The target, a HEAT repeat domain-containing protein from Micromonosporaceae: MGGIDDELGRFDWSRIQTYQGYAEILPHAVRGLVAAPDTKEAVRLGKWIERILLSVAGPCEGCTPVATVLVATLPEMTPAGRSVALDLLSLIGAAEITGPAHEQIGAVDVAEIRQAVAGGFRHYVAVLQTESSSEADLYSCIDLMDILAFDDPSLTATATAALKGIRTGGRNPSLAVAIENALDDLTKPSSNS

The starting binder, a nanobody: EVQLVESGGGLVQPGGSLRLSCAASGFTFSFYNMSWVRQAPGKGLEWIGRISRNGRLDYNPSLKSLVTISRDNSKNTLYLQMNSLRAEDTATYYCATQWLNSSDIDAFEYWGQGTTVTVSS

Computed backbone of the complex, before any changes:
């Protein structure tokens, strides 16, 4: 038994609430994602996890534990599993509560969710610094720089440096636009500070 | 229930311009990346571009000079501005949700019904 089983064991999935009932199935889905052999299987599992965790009303109680396990297991994932996990983390990190509090599914704290996603910050920076990273991984990690540094200004300098350092030669030209937009977001606003 | 409804299609002369809209409902629009895709008569699907939840743009390189994608999260609406239209731009235009951060059409989950653009003199 190794890293993923230790991380999954930190939580009592039978007591965590989701949009599809209690979270007993999530350990199987997350294990499958970590070991996913190809993009088709990884995407199938990622969509399943997303439907369990998120709706138009926002995140559920399952978001924090899943984000925590995904972050902790990023180094062990297959390339396909990691690409989907990074995208899922960007979606979870961007989620907002849009419904009334009495309609929340379990205990939901958006700040805790973002903190769990932020636990992977160094990993996301490393993806941006790696020449062989796929365009999907780069787009997901650009989103994560924006989401996390906007929420926590102490990350801004590192996020800005990572975004400026992305190598764009031979890649889709719109990658440069994505980088510029993220840099603009980090330099413009009255952010939470 | 998720709905995506395109509008603004029609007949336009070569060299003309057209703006398409996609009205979204039944999901939190601001959470999702959105894409435009087109299908010319008798052809396969062609991805046009994507606008991320943060407003970031990714265009098909062969089309990037002809199109501009935008979104208005306060109106739950996605837009496609097309300029300098040619006969080969005749197609049905769809909006779709794009779950994965990539240009891979196979990742699309929800689709609109499409709106038809005809470029003809």
């Amino acid at each position: 038994m190794g890293g993923i089983d230790d991380e999954l064991g930190r939580f009592d999935w039978s007591r965590i609430q989701t949009y599809q009932g209690y979270a007993e199935i999530l350990p199987h889905a997350v294990r499958g994602l970590v070991a996913a052999p190809d993009t088709k299987e990884a995407v199938r599992l990622g969509k399943w996890i997303e439907r369990i965790l998120l709706s138009v009303a926002g995140p559920c109680e399952g978001c924090t534990p899943v984000a925590t396990v995904l972050v902790a297991t990023l180094p062990e994932m297959t390339p396909a599993g990691r690409s989907v996990a990074l995208d899922l983390l960007s979606l979870i990190g961007a989620a907002e509560i849009t419904g009334p509090a009495h309609e929340q599914i379990g205990a939901v704290d958006v700040a805790e969710i973002r903190q769990a996603v932020a636990g992977g910050f160094r990993h996301y920076v490393a993806v941006l610094q790696t020449e062989s990273s796929s365009e999907a991984d780069l787009y997901s990690c650009i989103d994560l720089m924006d989401i996390l540094a906007f929420d926590d200004p102490s990350l801004t300098a590192t996020a800005t440096a990572a975004l400026k350092g992305i190598r764009t030669g031979g890649r889709n030209p719109s990658l440069a636009v994505a980088i510029e937009n993220a840099l603009d977001d980090l330099t413009k606003p009255s952010s939470n500070s | 229930e998720v709905q995506l409804v395109e509008s603004g299609g029609g007949l336009v002369q070569p060299g003309g311009s057209l703006r398409l809209s996609c009205a979204a409902s039944g999901f939190t629009f601001s959470f999702y990346n959105m894409s435009w895709v087109r299908q010319a008569p008798g052809k396969g699907l062609e991805w046009i571009g994507r606008i991320s939840r943060n407003g970031r743009l990714d265009y098909n390189p062969s089309l990037k000079s002809l199109v501009t994608i935008s979104r208005d999260n306060s109106k739950n609406t996605l837009y496609l501005q097309m300029n300098s239209l040619r006969a080969e731009d005749t197609a049905t235009y769809y909006c779709a949700t794009q779950w994965l951060n990539s240009s891979d059409i196979d990742a699309f989950e929800y689709w609109g019904q499409g709106t038809t653009v005809t470029v003809s003199s």

The site is mostly helical. It includes the target's hydrophobic Val43, Val84 and Leu91, aromatic Tyr139, basic Lys47, and acidic Glu50, Asp87, Glu135 and Asp143. All structures and binding outcomes here are computed, and none is measured. Numbering is sequential along each chain, not by an antibody scheme. Each candidate mutates the best binder so far, called the template.

## Position 53

Does alanine in place of Arg53, in CDR2, reduce affinity? The starting binder has no reliable pose from which to read contacts.

Yes, predicted affinity decreases. This candidate cannot be placed either, so no contact explains the loss.

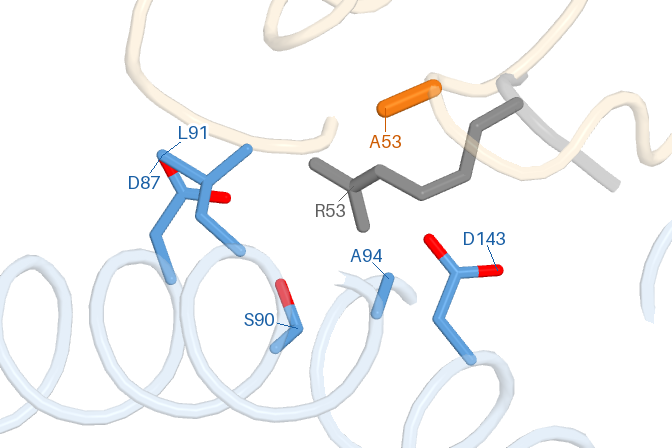
Alanine in place of Arg53, with the old side chain gray, the new one orange, and target residues including Asp87 and Leu91 blue. Here and below, any dashes link polar atoms that lie close in one sampled model; the text counts only contacts that most of the models share.

## Positions 53 and 101

With contacts still unknown, what is the effect of tryptophan in place of Arg53 and tyrosine in place of Asn101, in CDR3?

Unfavourable: predicted binding suffers. The pose stays uncertain, and neither mutation can be blamed individually.

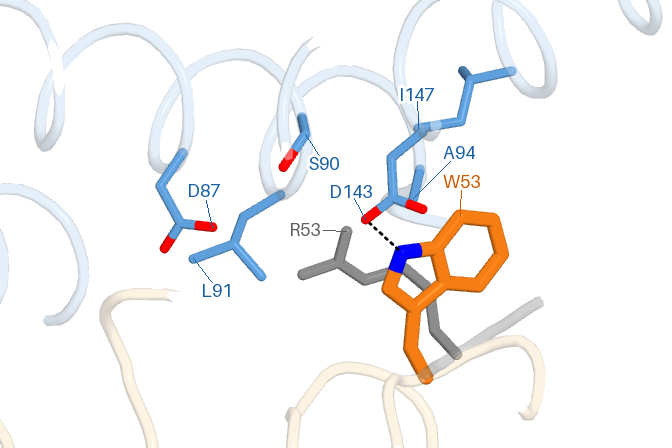
Tryptophan in place of Arg53, with target Asp87, Leu91 and Ile147.

## Position 101

Is tryptophan in place of Asn101, which has no established partner, an improvement?

Yes, a predicted improvement, and it becomes the template. A credible pose emerges, with Trp101 against target Tyr139. Its broad aromatic ring probably supplies an anchor that asparagine cannot.

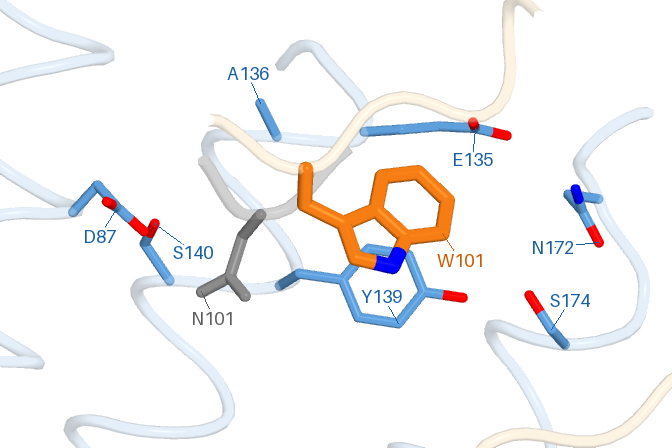
Tryptophan in place of Asn101, with target Glu135 and Tyr139.

## Position 58

Asp58 in CDR2 grazes target Tyr139, Ser174, Val177 and Ala178. How does tyrosine in its place compare with the template?

It is predicted to underperform. The ring rests on target Val177 and Ala178, but binder Leu100 leaves target Ala136. The local gain may come at the expense of CDR3's fit.

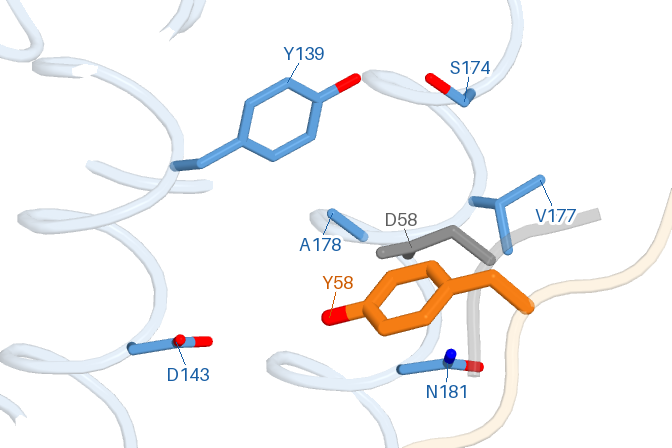
Tyrosine in place of Asp58, with target Val177 and Ala178.

## Position 99

Trp99 in CDR3 lies against target Val43, Gly46, Lys47, Glu50, Val84 and Leu88, and hydrogen-bonds to that glutamate. Does isoleucine in its place reduce affinity?

Yes, predicted affinity falls sharply, and no dependable pose remains. Isoleucine is hydrophobic, but its smaller, branched shape probably cannot cover this patch as a flat ring does.

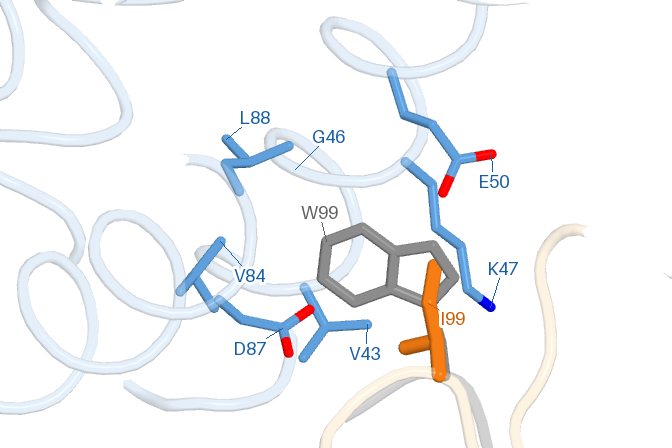
Isoleucine in place of Trp99, laid onto the template's pose beside target Val43, Glu50 and Val84.

## Positions 31 and 58

Phe31 in CDR1 meets target Glu50, Leu54 and Ser55, while Asp58 skims the surface around target Val177. What is the effect of leucine in place of Phe31 and glutamate in place of Asp58?

Unfavourable: modelled binding suffers. Leu31 contacts target Leu91, and Glu58 hydrogen-bonds to target Asn172 but sits near the like charge of target Glu135. Among other shifts, binder Arg53 gains a salt bridge to target Asp143, while binder Trp99 loses its hydrogen bond. Repulsion or lost aromatic packing could outweigh the gains, but the mutations are not tested separately.

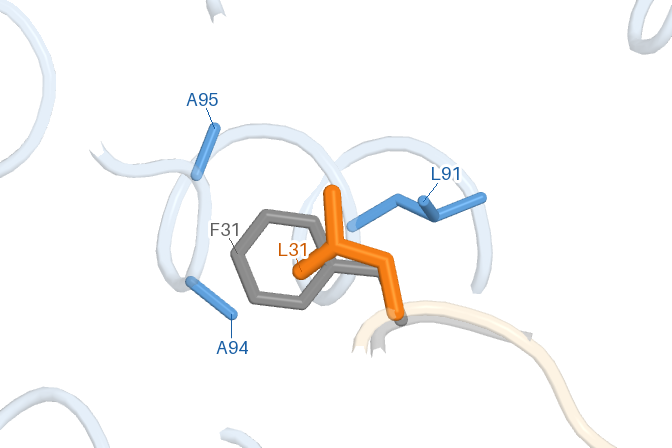
Leucine in place of Phe31 near target Leu91, with the old binder laid onto the new pose.

## Position 30

Ser30 in CDR1 only brushes target Val56. Is aspartate in its place an improvement?

No; predicted binding is about the same, and the template stays. Asp30 makes fuller contact with that valine, but a carboxylate probably gains little from a hydrophobic neighbour.

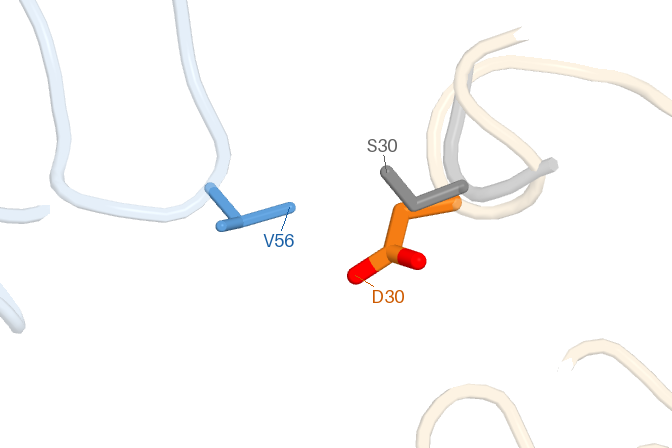
Aspartate in place of Ser30, with target Val56.

## Positions 53 and 109

Arg53 forms a salt bridge with target Asp87 and leans on target Leu91; Glu109 in CDR3 pairs with target Lys47. How does a candidate with histidine in place of Arg53 and glutamine in place of Glu109 compare?

It is predicted to fall far below the template, with no trustworthy pose. Both mutations largely remove a charge, so broken salt bridges are the likely cause, though each one's share is unknown.

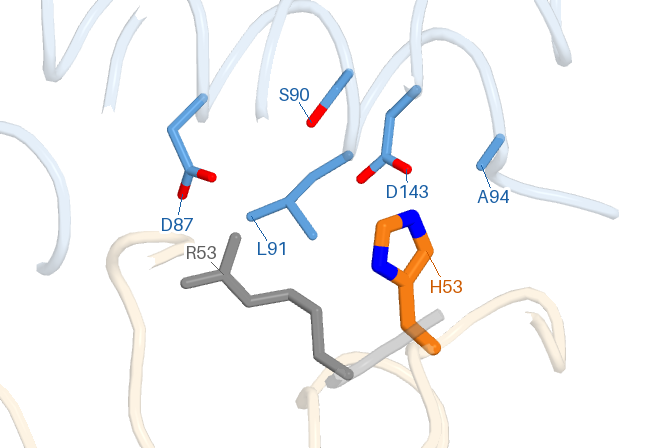
Histidine in place of Arg53, with target Asp87 and Leu91.

## Position 103

Ser103 in CDR3 hydrogen-bonds to target Glu135. Does lysine in its place reduce affinity?

Yes, computed affinity drops steeply, and the binder's placement becomes uncertain. A positive charge looks attractive beside glutamate, but lysine may be too long for a space that suits serine's short hydroxyl group.

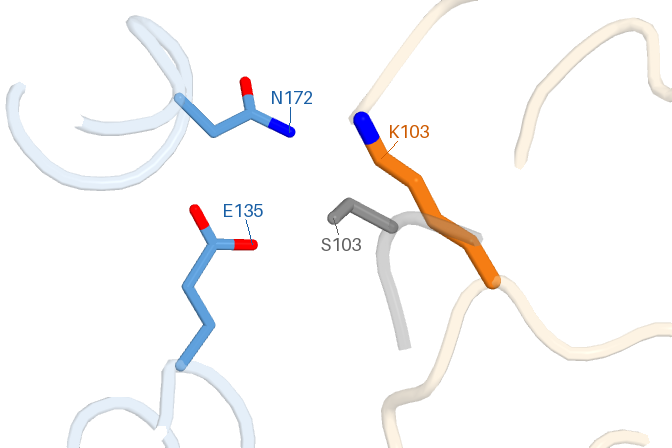
Lysine in place of Ser103, with target Glu135 and Asn172.

## Positions 32 and 99

Tyr32 in CDR1 scarcely reaches target Lys47, while Trp99 covers the patch around target Val43 and bonds to target Glu50. What is the effect of arginine in place of Tyr32 and tyrosine in place of Trp99?

Strongly favourable: predicted binding improves greatly, and both mutations enter the template. Arg32 forms a salt bridge with target Glu50, and Tyr99 covers target Val43, Gly46, Lys47 and Val84, although binder Leu100 leaves target Ala136. The pair plausibly divides tryptophan's work, with one holding the acid and the other packing. This comparison alone cannot apportion the credit.

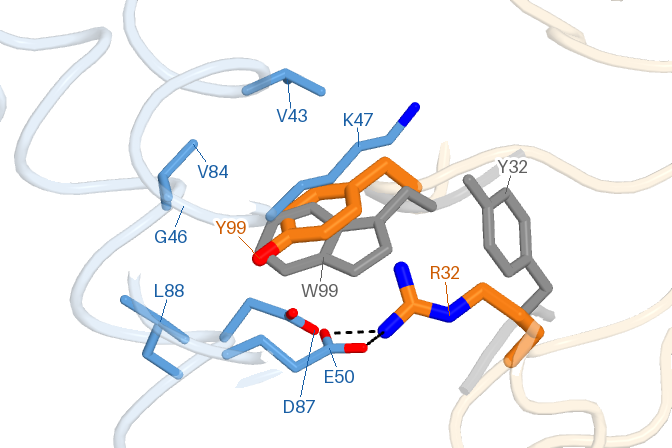
Arginine in place of Tyr32 and tyrosine in place of Trp99, with target Val43, Lys47 and Glu50.

## Positions 53 and 99

Arg53 now holds target Asp87 by a salt bridge and a backbone hydrogen bond, bonds to target Ser90 and lies along target Leu91. Tyr99 covers the target's Val43 patch. Is alanine in place of Arg53, with threonine in place of Tyr99, an improvement?

No, a large predicted regression, without a reliable pose. These short side chains presumably give up both the polar network and the ring's packing, and either loss could dominate.

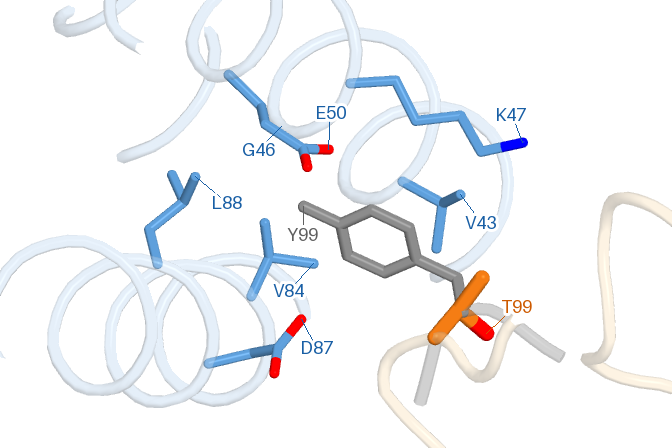
Threonine in place of Tyr99, with target Val43 and Val84.

## Position 58 again

In the current template, Asp58 rests on target Ser174. How does tyrosine in its place compare now?

It is predicted to outperform the template and is carried forward. Tyr58 spans target Ser174, Val177 and Ala178. Binder Arg56 trades a salt bridge with target Asp143 for one with Asp185 and meets target Asn181, while binder Leu100 gains target Val43.

The same mutation fared worse earlier, so context matters. Perhaps the ring's packing now pays because the contact it previously cost, with target Ala136, is already gone.

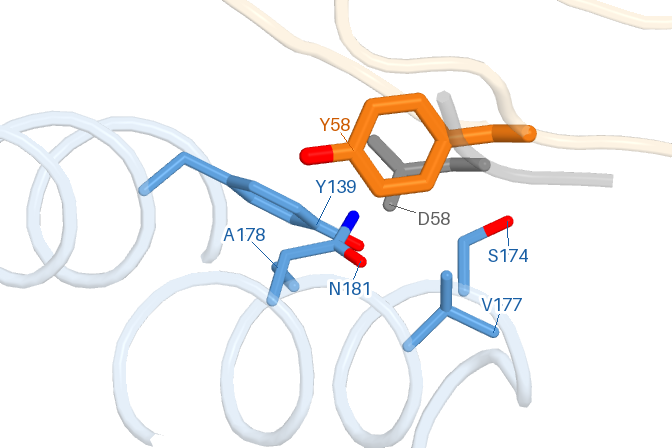
Tyrosine in place of Asp58, with target Ser174, Val177 and Ala178.

## Position 99 again

Tyr99 sits against target Val43, Gly46, Lys47 and Val84. Does glutamine in its place reduce affinity?

Yes, predicted affinity decreases greatly, and no convincing pose is found. A flexible polar amide is probably a poor substitute for a rigid ring on this largely nonpolar surface.

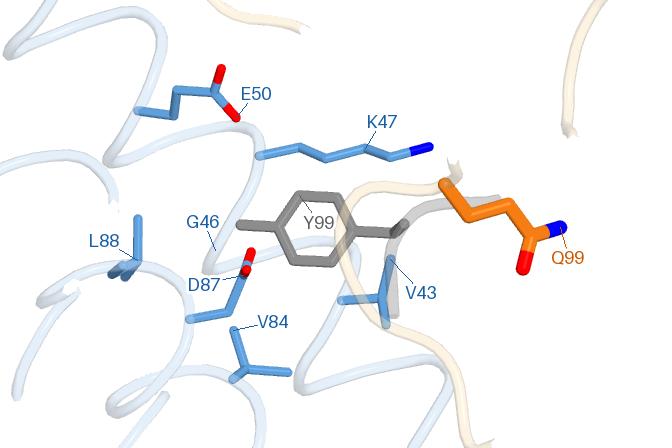
Glutamine in place of Tyr99, with target Val43, Lys47 and Val84.

## Position 54

Asn54 in CDR2 makes marginal contact with target Asp143. What is the effect of leucine in its place?

Unfavourable: predicted binding suffers. Leu54 presses on target Asp143 and Ile147, while binder Tyr110 loses its hydrogen bond to target Lys47. That loss, and the shielding of a carboxylate from water, may cost more than the packing returns.

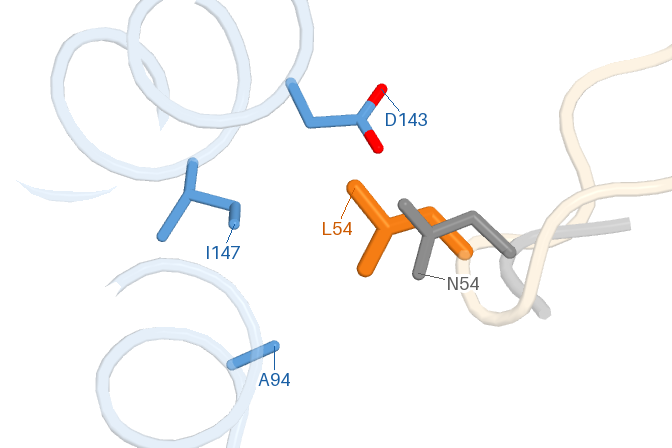
Leucine in place of Asn54, with target Asp143 and Ile147.

## Positions 57 and 58

In CDR2, Leu57 just reaches target Val177, and Tyr58 covers target Ser174, Val177 and Ala178. Is serine in place of Leu57, with asparagine in place of Tyr58, an improvement?

No, a predicted regression. Ser57 finds no lasting partner, and Asn58 contacts only target Val177, hydrogen-bonding to its backbone. Binder Arg53 and Ser103 also lose hydrogen bonds, and Leu100 loses packing. The smaller pair may loosen the whole fit.

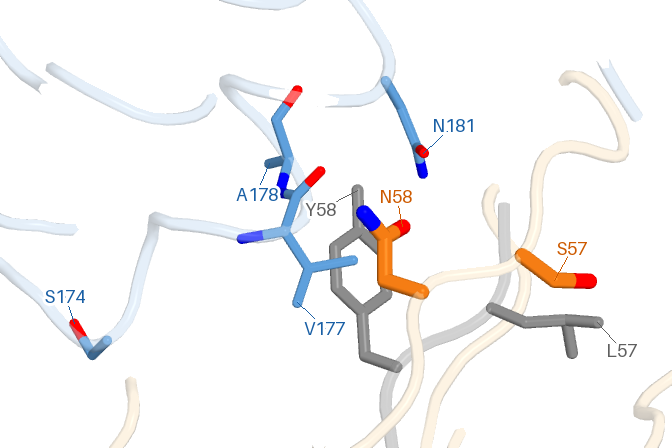
Serine in place of Leu57 and asparagine in place of Tyr58, with target Ser174 and Val177.

## Position 101 again

Trp101 lies across target Glu135 and Tyr139. How does serine in its place compare with the template?

It is predicted to underperform by a wide margin. Ser101 keeps only the tyrosine contact. Binder Leu100 shifts from target Val43 to Ala136, and binder Ser103 and Tyr110 lose hydrogen bonds. The large ring probably braces CDR3 as well as covering the target.

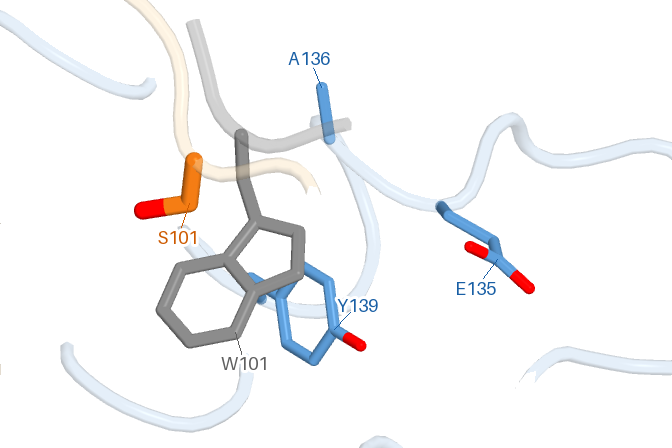
Serine in place of Trp101, with target Glu135, Ala136 and Tyr139.

## Position 99 revisited

Does tryptophan in place of Tyr99, which contacts target Val43, Gly46, Lys47 and Val84, reduce affinity?

Yes, predicted affinity decreases. Trp99 meets target Val43, Lys47 and Glu50 but misses Gly46 and Val84. With binder Arg32 present to pair with the glutamate, the smaller ring seems to fit better.

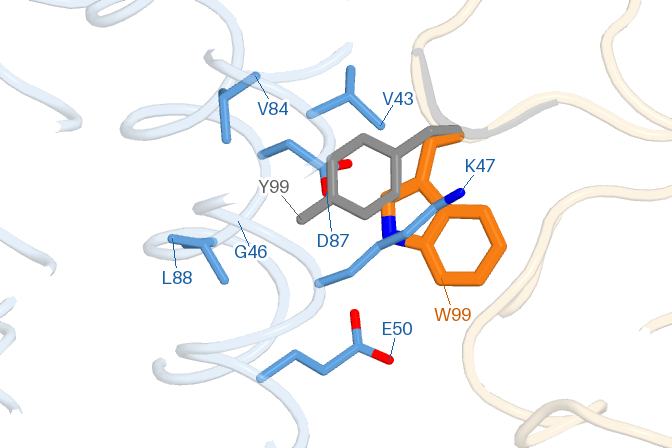
Tryptophan in place of Tyr99, with target Val43, Glu50 and Val84.

## What the target wants

The best design has arginine in place of Tyr32, tyrosine in place of Asp58, tyrosine in place of Trp99 and tryptophan in place of Asn101. It is predicted to bind far better than the start, through a confidently modelled interface.

Its sequence: EVQLVESGGGLVQPGGSLRLSCAASGFTFSFRNMSWVRQAPGKGLEWIGRISRNGRLYYNPSLKSLVTISRDNSKNTLYLQMNSLRAEDTATYYCATQYLWSSDIDAFEYWGQGTTVTVSS

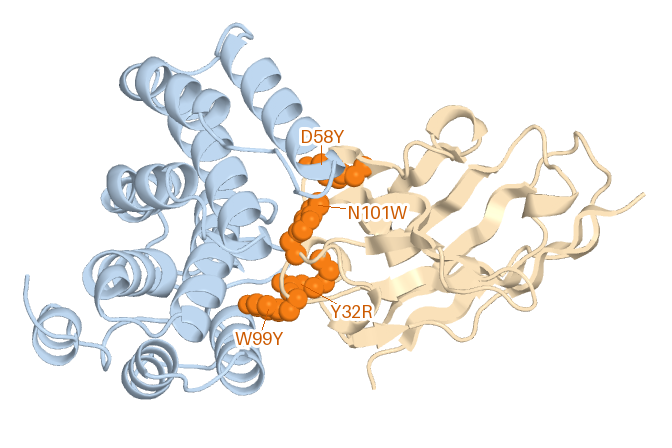
The final complex, with the target pale blue, the binder pale orange and the mutated side chains as orange spheres.

The predictions favour aromatic anchors: tyrosine at binder position 99 against target Val43 and Val84, and tryptophan at 101 against target Tyr139. Tyrosine at 58 suits target Val177 and Ala178, but helps only in the template carrying Arg32 and Tyr99. Binder Phe31 and Leu100 add further packing.

Around these anchors, the favoured design matches charges. Binder Arg32 pairs with target Glu50, Arg53 with target Asp87, Arg56 with target Asp146 and Asp185, and Glu109 with target Lys47. Binder Tyr110 hydrogen-bonds to that lysine, and the small Ser103 to target Glu135 and Asn172.

The predictions argue against non-aromatic residues at 99, shrinking Trp101, replacing Arg53, lysine at 103 and leucine at 54. A new contact is best judged together with what it displaces elsewhere.